User: What is the target?

Model: It is a DUF4440 domain-containing protein from Demequina, possibly just one domain of it.

User: The target's sequence is: MDELTLQALEESMWRPETRFDRAYMEAILAPGFLEIGQSGRVWSREDSVGLAPVAIDVHLPLGRLEVVELAPDVAQVRYTSTPEHGSRGAALRSSIWVRTDRWRLQFHQATPTAT

The starting binder, a nanobody, is: QVQLVESGGRLVQTGGSLRLSCAASGDTFSIYNVGWFRQAPGKEREFVAAISWSGGSTYYADSVAGRFTISRDNAKNTVALQMNSLKPEDTAIYYCAATLENSITGKYAYWGQGTQVTVSS

Computed backbone of the complex, before any changes:
């Protein structure tokens, strides 16, 4: 149950219909959300719900995700994102989802793959 | 670090066309995701169009979809915004922005100084 739900939630962050919807992002990001981007920059929740969408180049569906229950109502999602176009830009990714009244994204970190 | 310079903004009549260009220096543009934004007086900066580093994905704000086209020419180290069927509400300072991020929520790290587009009745 939670694996399919968390996979769908993670994939929604890579779909324009949800990613570029301010109301959706306001609802899905936890109050303390923080992202460490593959550039090494840190992005706050306020940065993430702003009006500055970046073009998405990640192949969907994401394929096989590892979902690990870290605690009741806390899950880690791990996967490799693959670019839709070109041979560069793959990254290892980890997301932390926390459930209160619903699952919300608490943290995301990308690590570029070697070469 | 990449530095961005926009050009091509000018006064045009309603219904006209205009092509904006964003040139990069200090780094190779082909590894950057790029977007165009605009800000009218008294309003917040708003998204216009985005293109991925490869050119394979493009996105447009609803207000410009079908009228504007973003493209990139990596050999010339430039990104362009072709604006057709211009309306007075397209009047704004237009900004080019770039990032290395292909992140789940990421934003643009580098911004140009802007170029003025004015669309008259």
């Amino acid at each position: 149950m939670d694996e399919l739900t968390l996979q769908a939630l993670e994939e929604s962050m890579w779909r324009p219909e949800t990613r570029f919807d301010r109301a959706y992002m306001e609802a899905i990001l936890a109050p303390g959300f923080l992202e460490i981007g593959q550039s090494g920059r840190v992005w706050s929740r306020e940065d993430s719900v702003g009006l500055a969408p970046v073009a998405i180049d990640v192949h969907l569906p994401l394929g096989r995700l590892e979902v690990v229950e870290l605690a009741p109502d806390v899950a880690q999602v791990r996967y490799t994102s693959t670019p839709e176009h070109g041979s560069r830009g793959a990254a290892l990714r980890s997301s932390i989802w926390v459930r209160t009244d619903r699952w919300r994204l608490q943290f995301h970190q990308a690590t570029p793959t070697a070469t | 670090q990449v530095q961005l310079v926009e050009s091509g903004g000018r006064l045009v009549q309603t219904g006209g066309s205009l092509r904006l260009s964003c040139a990069a220096s200090g780094d190779t543009f082909s590894i950057y995701n790029v977007g165009w934004f605009r800000q009218a007086p008294g309003k917040e900066r708003e998204f216009v169009a985005a293109i991925s580093w490869s050119g394979g994905s493009t996105y447009y704000a609803d207000s410009v979809a079908g009228r504007f086209t973003i493209s990139r020419d990596n050999a010339k180290n430039t990104v362009a915004l072709q604006m057709n069927s211009l309306k007075p509400e397209d009047t704004a300072i237009y900004y080019c922005a770039a990032t290395l991020e292909n992140s789940i929520t990421g934003k643009y790290a580098y911004w140009g100084q802007g170029t003025q587009v004015t669309v008259s009745s």

Where does it sit?

Model: Its CDR3 loop lies across the target's helices and strands around Trp14, Glu35 and Trp43, while CDR1, CDR2 and framework residues meet the target's loop from Ala52 to Ile56. Numbering runs sequentially along each chain, without an antibody scheme. All structures and effects on binding here are computed, not measured.

User: The first trial puts threonine in place of both Gly56, which grazes the target's His85, and Asn102, whose backbone hydrogen-bonds to the target's Arg93. What happens?

Model: The design is a far poorer predicted binder, with no reliable placement on the target. Branched threonine may strain either loop. The starting design remains the baseline.

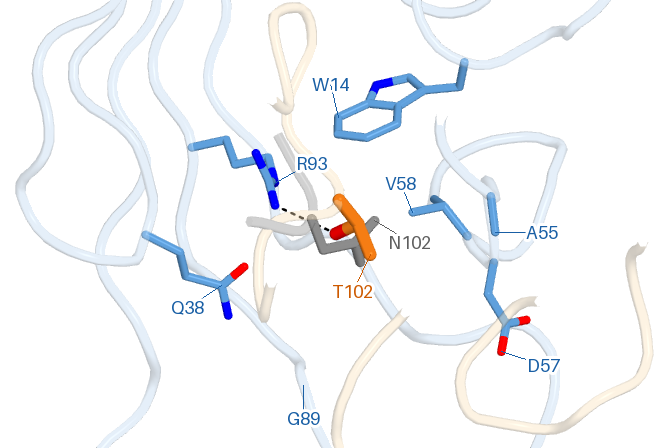
Threonine in place of Asn102 near the target's Gln38 and Arg93, with the old side chain gray, the new one orange and target residues blue. Dashes in these pictures mark polar contacts in a single prediction; a bond that most other predictions lack is treated as absent in the text.

User: What about aspartate in place of Tyr32, a CDR1 residue with no lasting target contact?

Model: This is a far better predicted binder and becomes the baseline. Asp32 makes no lasting contact either, though neighbouring Asn33 gains a hydrogen bond to the backbone of the target's Ala55. The benefit may be indirect; the contacts do not fully explain it.

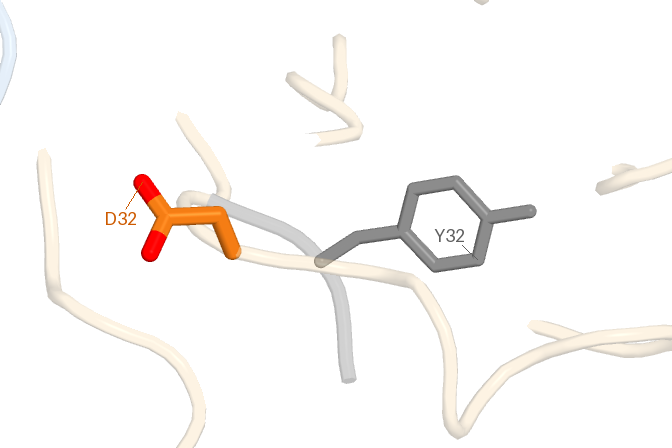
Aspartate in place of Tyr32, with no target residue close enough to draw.

User: Asn33 also rests against the target's Val54, and Thr58 brushes the target's Ala55. Suppose we put methionine in place of Asn33 and phenylalanine in place of Thr58?

Model: That gives a far poorer predicted binder without a dependable pose. Methionine cannot make asparagine's side-chain hydrogen bonds, though the bulky phenylalanine could also be responsible.

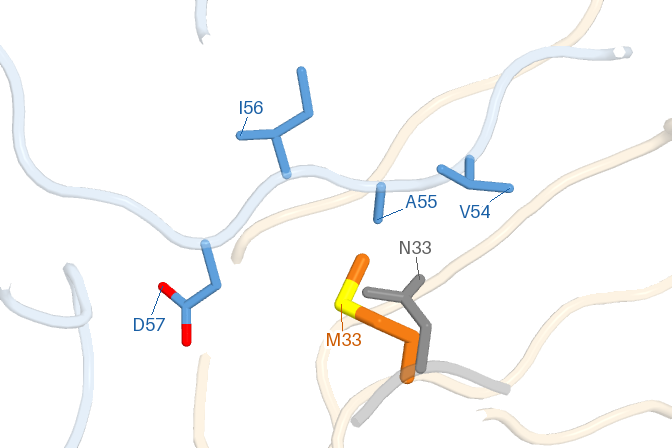
Methionine in place of Asn33, beside the target's Val54 and Ala55.

User: Next is asparagine in place of Ser52, which hydrogen-bonds to the target's Asp57, with glycine in place of Glu101, which bonds to the target's Gln38, Ser39 and Trp43.

Model: The pair makes a poorer predicted binder. Asn52 finds the backbone of the target's Ala55, but Gly101 holds nothing steadily. Losing glutamate's hydrogen bonds is the likelier cost.

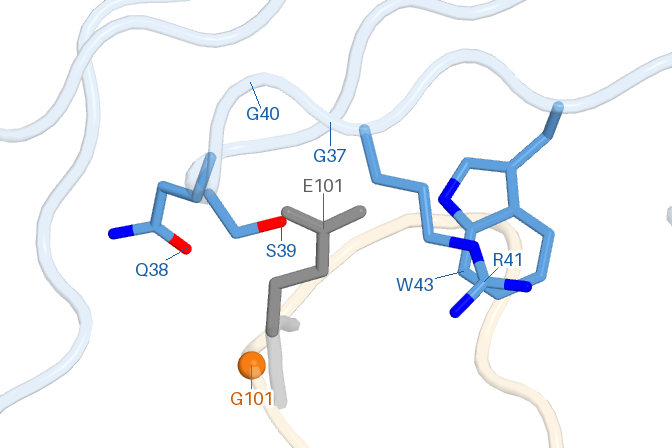
Glycine in place of Glu101, near the target's Gln38, Ser39 and Trp43.

User: And valine in place of that same Glu101, with leucine in place of Gly55, which lightly touches the target's Asp57 and His85?

Model: The result is a far poorer predicted binder whose position is uncertain. Valine cannot reproduce glutamate's bonds, and leucine may distort the CDR2 turn.

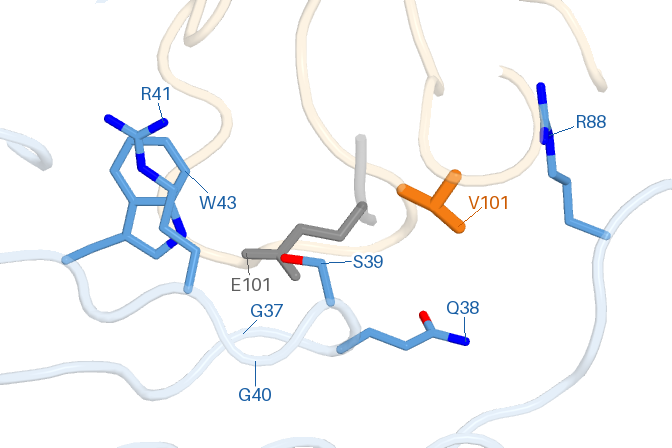
Valine in place of Glu101, near the target's Ser39 and Trp43.

User: How does phenylalanine in place of that lightly touching Gly55 fare alone?

Model: It too is a far poorer predicted binder. The ring meets the target's Asp57, Pro83, His85 and Arg88, while the binder's Ser52 loses some contact with Asp57. The turn probably needs glycine's small size or flexibility, which would fit the leucine result too.

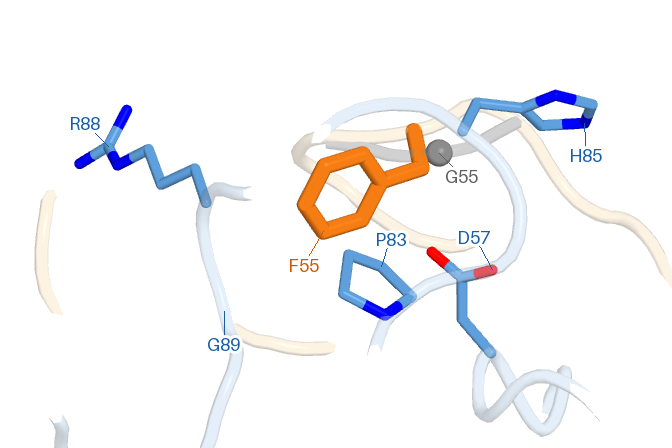
Phenylalanine in place of Gly55, among the target's Asp57, Pro83, His85 and Arg88.

User: Now take aspartate in place of Phe29, which leans on the target's Arg88, and serine in place of Thr105, which hydrogen-bonds to the target's Glu35 and Ser48.

Model: Together they give a better predicted binder, the new baseline. Asp29 bonds to Arg88 through its backbone, and Ser105 keeps the bonds to Glu35. A negative charge near arginine may help, as may a smaller hydroxyl side chain, but the two cannot be separated.

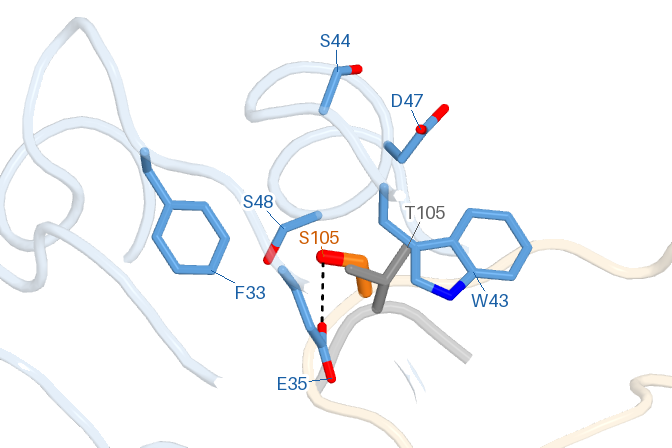
Serine in place of Thr105, near the target's Glu35, Trp43 and Ser48.

User: Leu100 lies against the target's Arg41. What does aspartate in place of Leu100 do?

Model: The design is about as good a predicted binder as the baseline, so leucine stays. Asp100 forms a salt bridge with Arg41, which perhaps only makes up for the lost hydrophobic contact.

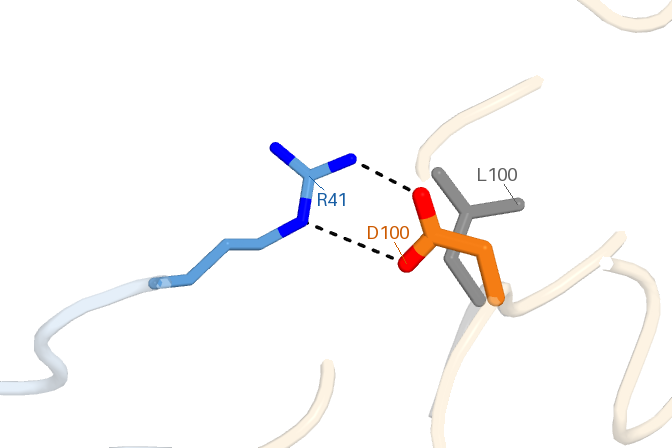
Aspartate in place of Leu100, beside the target's Arg41.

User: Consider tyrosine in place of Ser103, whose backbone bonds to the target's Arg19, plus aspartate in place of Ala109, which has no stable contact.

Model: A better predicted binder results, and both changes join the baseline. Tyr103 keeps the backbone bond, nestles among the target's Met13, Trp14, Glu35, Leu105 and His108, and hydrogen-bonds to its Glu10. Asp109 forms a salt bridge with the target's Arg41. Filling a largely hydrophobic pocket and pairing charges could each contribute.

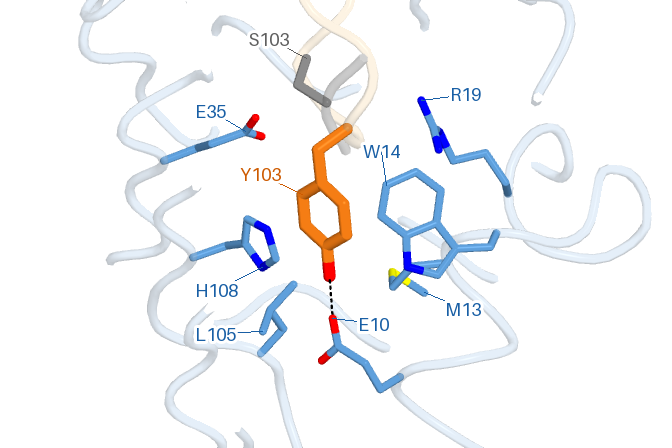
Tyrosine in place of Ser103, among the target's Glu10, Met13, Trp14 and His108.

User: Ala50 touches the target's Val54, and Ser57 hydrogen-bonds to the target's Ile56, Asp57 and His85. What about tyrosine in place of Ala50 and threonine in place of Ser57?

Model: This is a far poorer predicted binder. Tyr50 contacts the target's Pro53 through Ala55, but Thr57 loses serine's bonds, and the binder's Phe37 and Phe47 let go of the target. The large ring may wedge the surfaces apart.

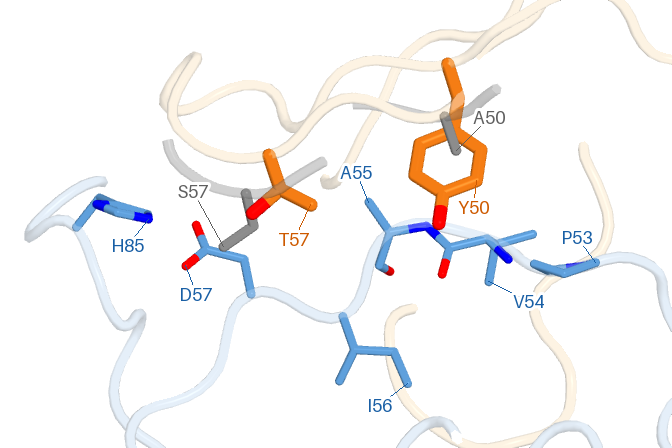
Tyrosine in place of Ala50 and threonine in place of Ser57, along the target's Pro53 to Asp57.

User: Try leucine in place of Asp32, now skimming the target's Gln38, and asparagine in place of Ser105, bonded to the target's Glu35 and Ser48.

Model: They yield a poorer predicted binder. Leu32 reaches the target's Gln38, Arg88 and Gly89, and Asn105 keeps serine's bonds, but CDR2 loses hydrogen bonds to the target's Asp57 and His85. The larger residues may shift the binder's seating.

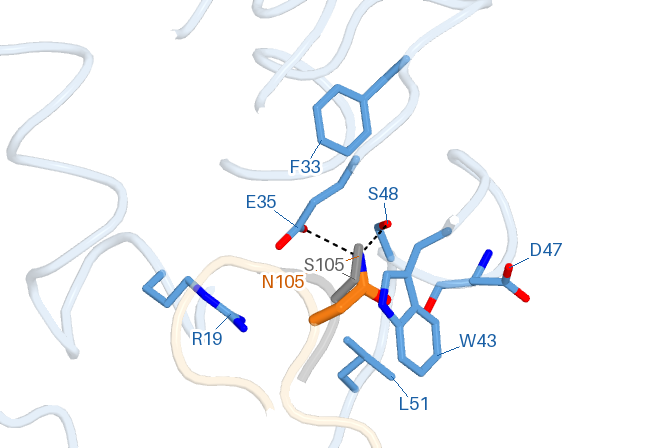
Asparagine in place of Ser105, near the target's Glu35, Ser48 and Leu51.

User: What of isoleucine in place of Tyr103, in the pocket by the target's Trp14, with tyrosine in place of Ser105, bonded to the target's Glu35?

Model: That design is a far poorer predicted binder. Ile103 leaves the pocket, and Tyr105 loses its hydrogen bonds and occupies the target's Met13, Met25, Leu29 and Phe33 patch, which the binder's Ile104 covers in the baseline. CDR3 appears to slip out of register.

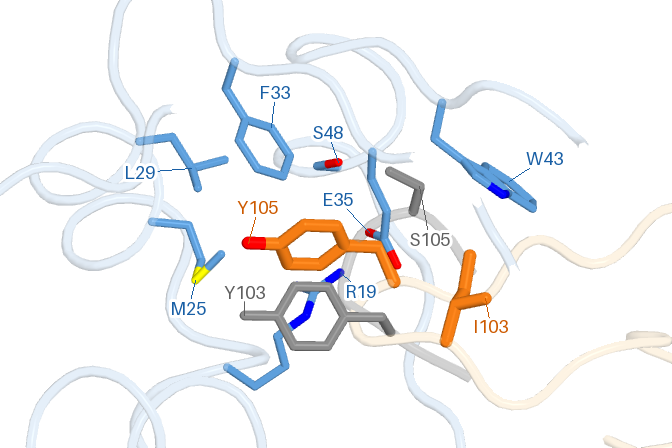
Isoleucine in place of Tyr103 and tyrosine in place of Ser105, near the target's Met25, Phe33 and Glu35.

User: Tyr59 covers the target's Pro16, Phe20, Pro53 and Ala55, and Glu101 still bonds around the target's Ser39. What follows from serine in place of Tyr59 and tyrosine in place of Glu101?

Model: The outcome is a far poorer predicted binder. Ser59 hardly reaches the target, and Tyr101 moves to the target's Asp57, Pro83 and Gly89. Removing two anchors probably lets the binder shift.

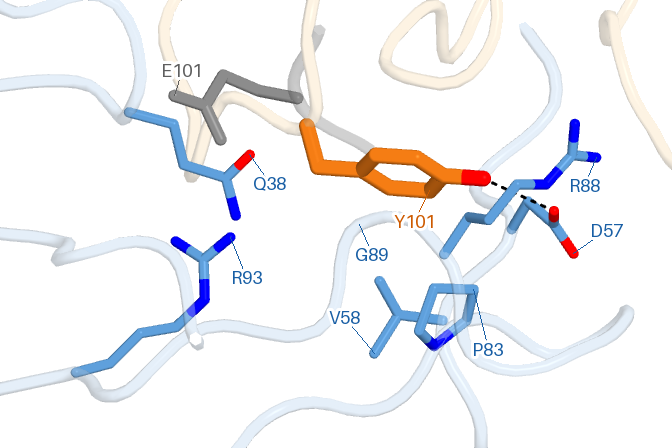
Tyrosine in place of Glu101, near the target's Asp57, Pro83 and Gly89, with the old binder overlaid on the new pose.

User: And aspartate in place of Asn33, which touches the target's Val54 and bonds to its Ala55 backbone?

Model: Despite the similar shape, it is a far poorer predicted binder. Asp33 keeps both of those contacts, but the binder's Ser54 and Ser57 lose hydrogen bonds. A charge may be unwelcome against this nonpolar stretch; the methionine trial also fits a preference for a neutral amide.

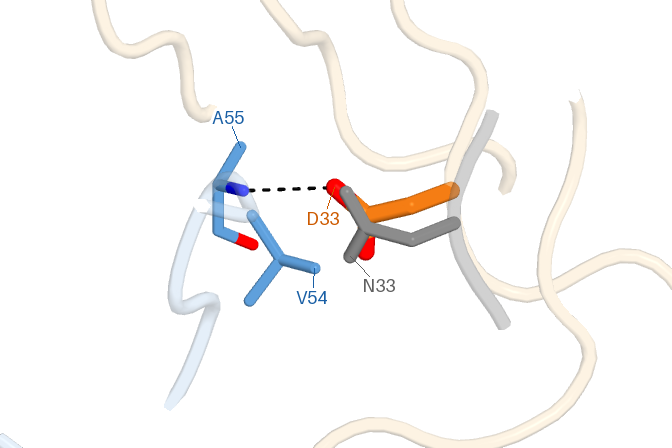
Aspartate in place of Asn33, beside the target's Val54 and Ala55.

User: Gly56 now bonds through its backbone to the target's His85, as Ser57 does through its side chain. How about isoleucine in place of Gly56 and threonine in place of Ser57?

Model: It is a poorer predicted binder. Ile56 merely rests on His85, and Thr57 keeps its bond to the target's Asp57 but loses those to Ile56 and His85 of the target. Branched residues seem to fit this turn badly, consistent with the earlier threonines.

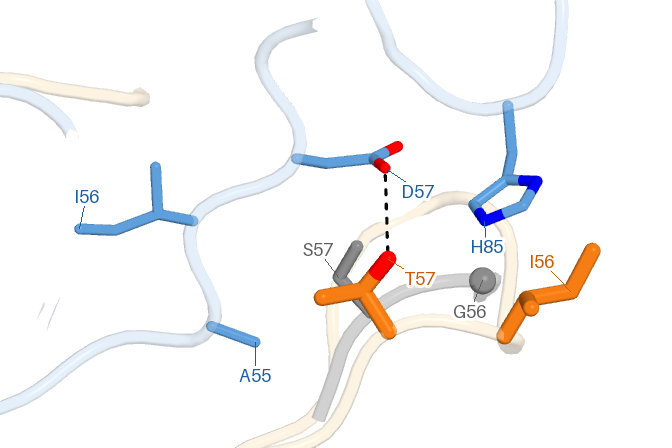
Isoleucine in place of Gly56 and threonine in place of Ser57, near the target's Asp57 and His85.

User: Suppose we put serine in place of Tyr103, by the target's Trp14, and proline in place of Ile104, on the patch around the target's Met25?

Model: We get a far poorer predicted binder. Ser103 makes only glancing contacts, and Pro104 touches just the target's Trp14 and Arg19. Earlier baselines tolerate Ser103, so proline probably adds harm by uncovering the patch and constraining the backbone.

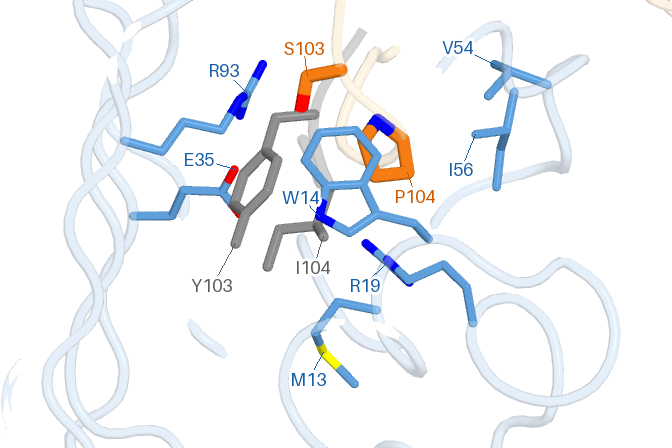
Serine in place of Tyr103 and proline in place of Ile104, near the target's Trp14 and Arg19, with the old binder overlaid on the new pose.

User: What about asparagine in place of Asp32, at the edge of the target's Gln38, and serine in place of Glu101, bonded to the target's Gln38, Ser39 and Trp43?

Model: This pair also gives a far poorer predicted binder. Asn32 has no lasting contact, and Ser101 only brushes Trp43. Serine is probably too short for glutamate's bonds, though losing the charge of Asp32 may matter too.

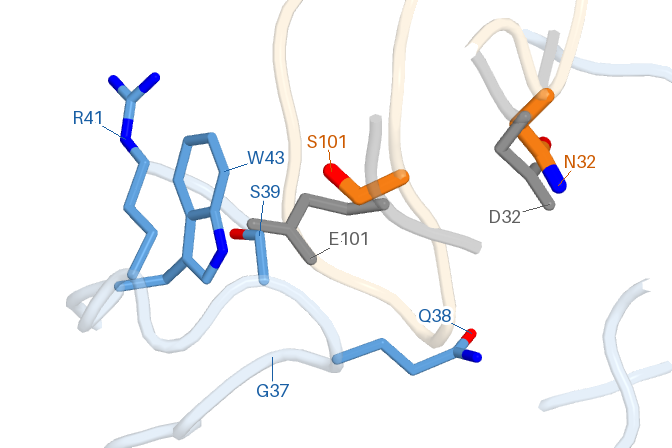
Serine in place of Glu101, made alongside asparagine in place of Asp32, near the target's Ser39 and Trp43.

User: Then take histidine in place of Ser57, bonded to the target's Ile56, Asp57 and His85, and leucine in place of Asn102, bonded to the target's Arg19, Gln38 and Arg93.

Model: The design is a far poorer predicted binder. His57 touches more of the target but keeps only the Asp57 bond, and Leu102 has no steady partner. The lost polar links are the likely cost.

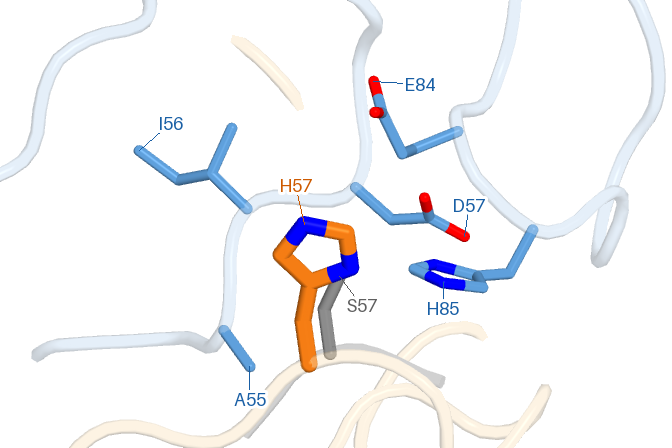
Histidine in place of Ser57, near the target's Asp57, Glu84 and His85.

User: Which design is best overall?

Model: The one carrying Asp29, Asp32, Tyr103, Ser105 and Asp109. It is a far better predicted binder than the start, with a confidently modelled interface in which Asp29 forms a salt bridge with the target's Arg88.

Its sequence is: QVQLVESGGRLVQTGGSLRLSCAASGDTDSIDNVGWFRQAPGKEREFVAAISWSGGSTYYADSVAGRFTISRDNAKNTVALQMNSLKPEDTAIYYCAATLENYISGKYDYWGQGTQVTVSS

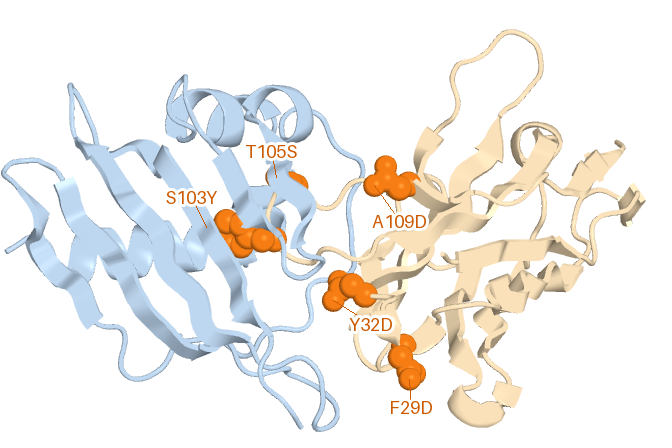
The final complex, with the target pale blue, the binder pale orange and side chains that differ from the start as orange spheres.

User: So what does this target want from a binder?

Model: The predictions favor a CDR3 with Glu101 bonding around the target's Ser39, polar Asn102, aromatic Tyr103 in the pocket by the target's Trp14, hydrophobic Ile104 beside it, and a small hydroxyl at 105 facing the target's Glu35. Along the target's Pro53 to Asp57, they favor neutral Asn33, small Ala50 and Ser57, and aromatic Tyr59.

Aspartates at binder positions 29 and 109 complement the target's arginines, and one at 32 helps for less clear reasons, but the same charge is neutral in effect at 100 and costly at 33. The predictions argue against bulk at the binder's Gly55 and Gly56, and against trading hydrogen bonds for extra surface contact. Since most changes come in pairs, many of these individual preferences remain inferences.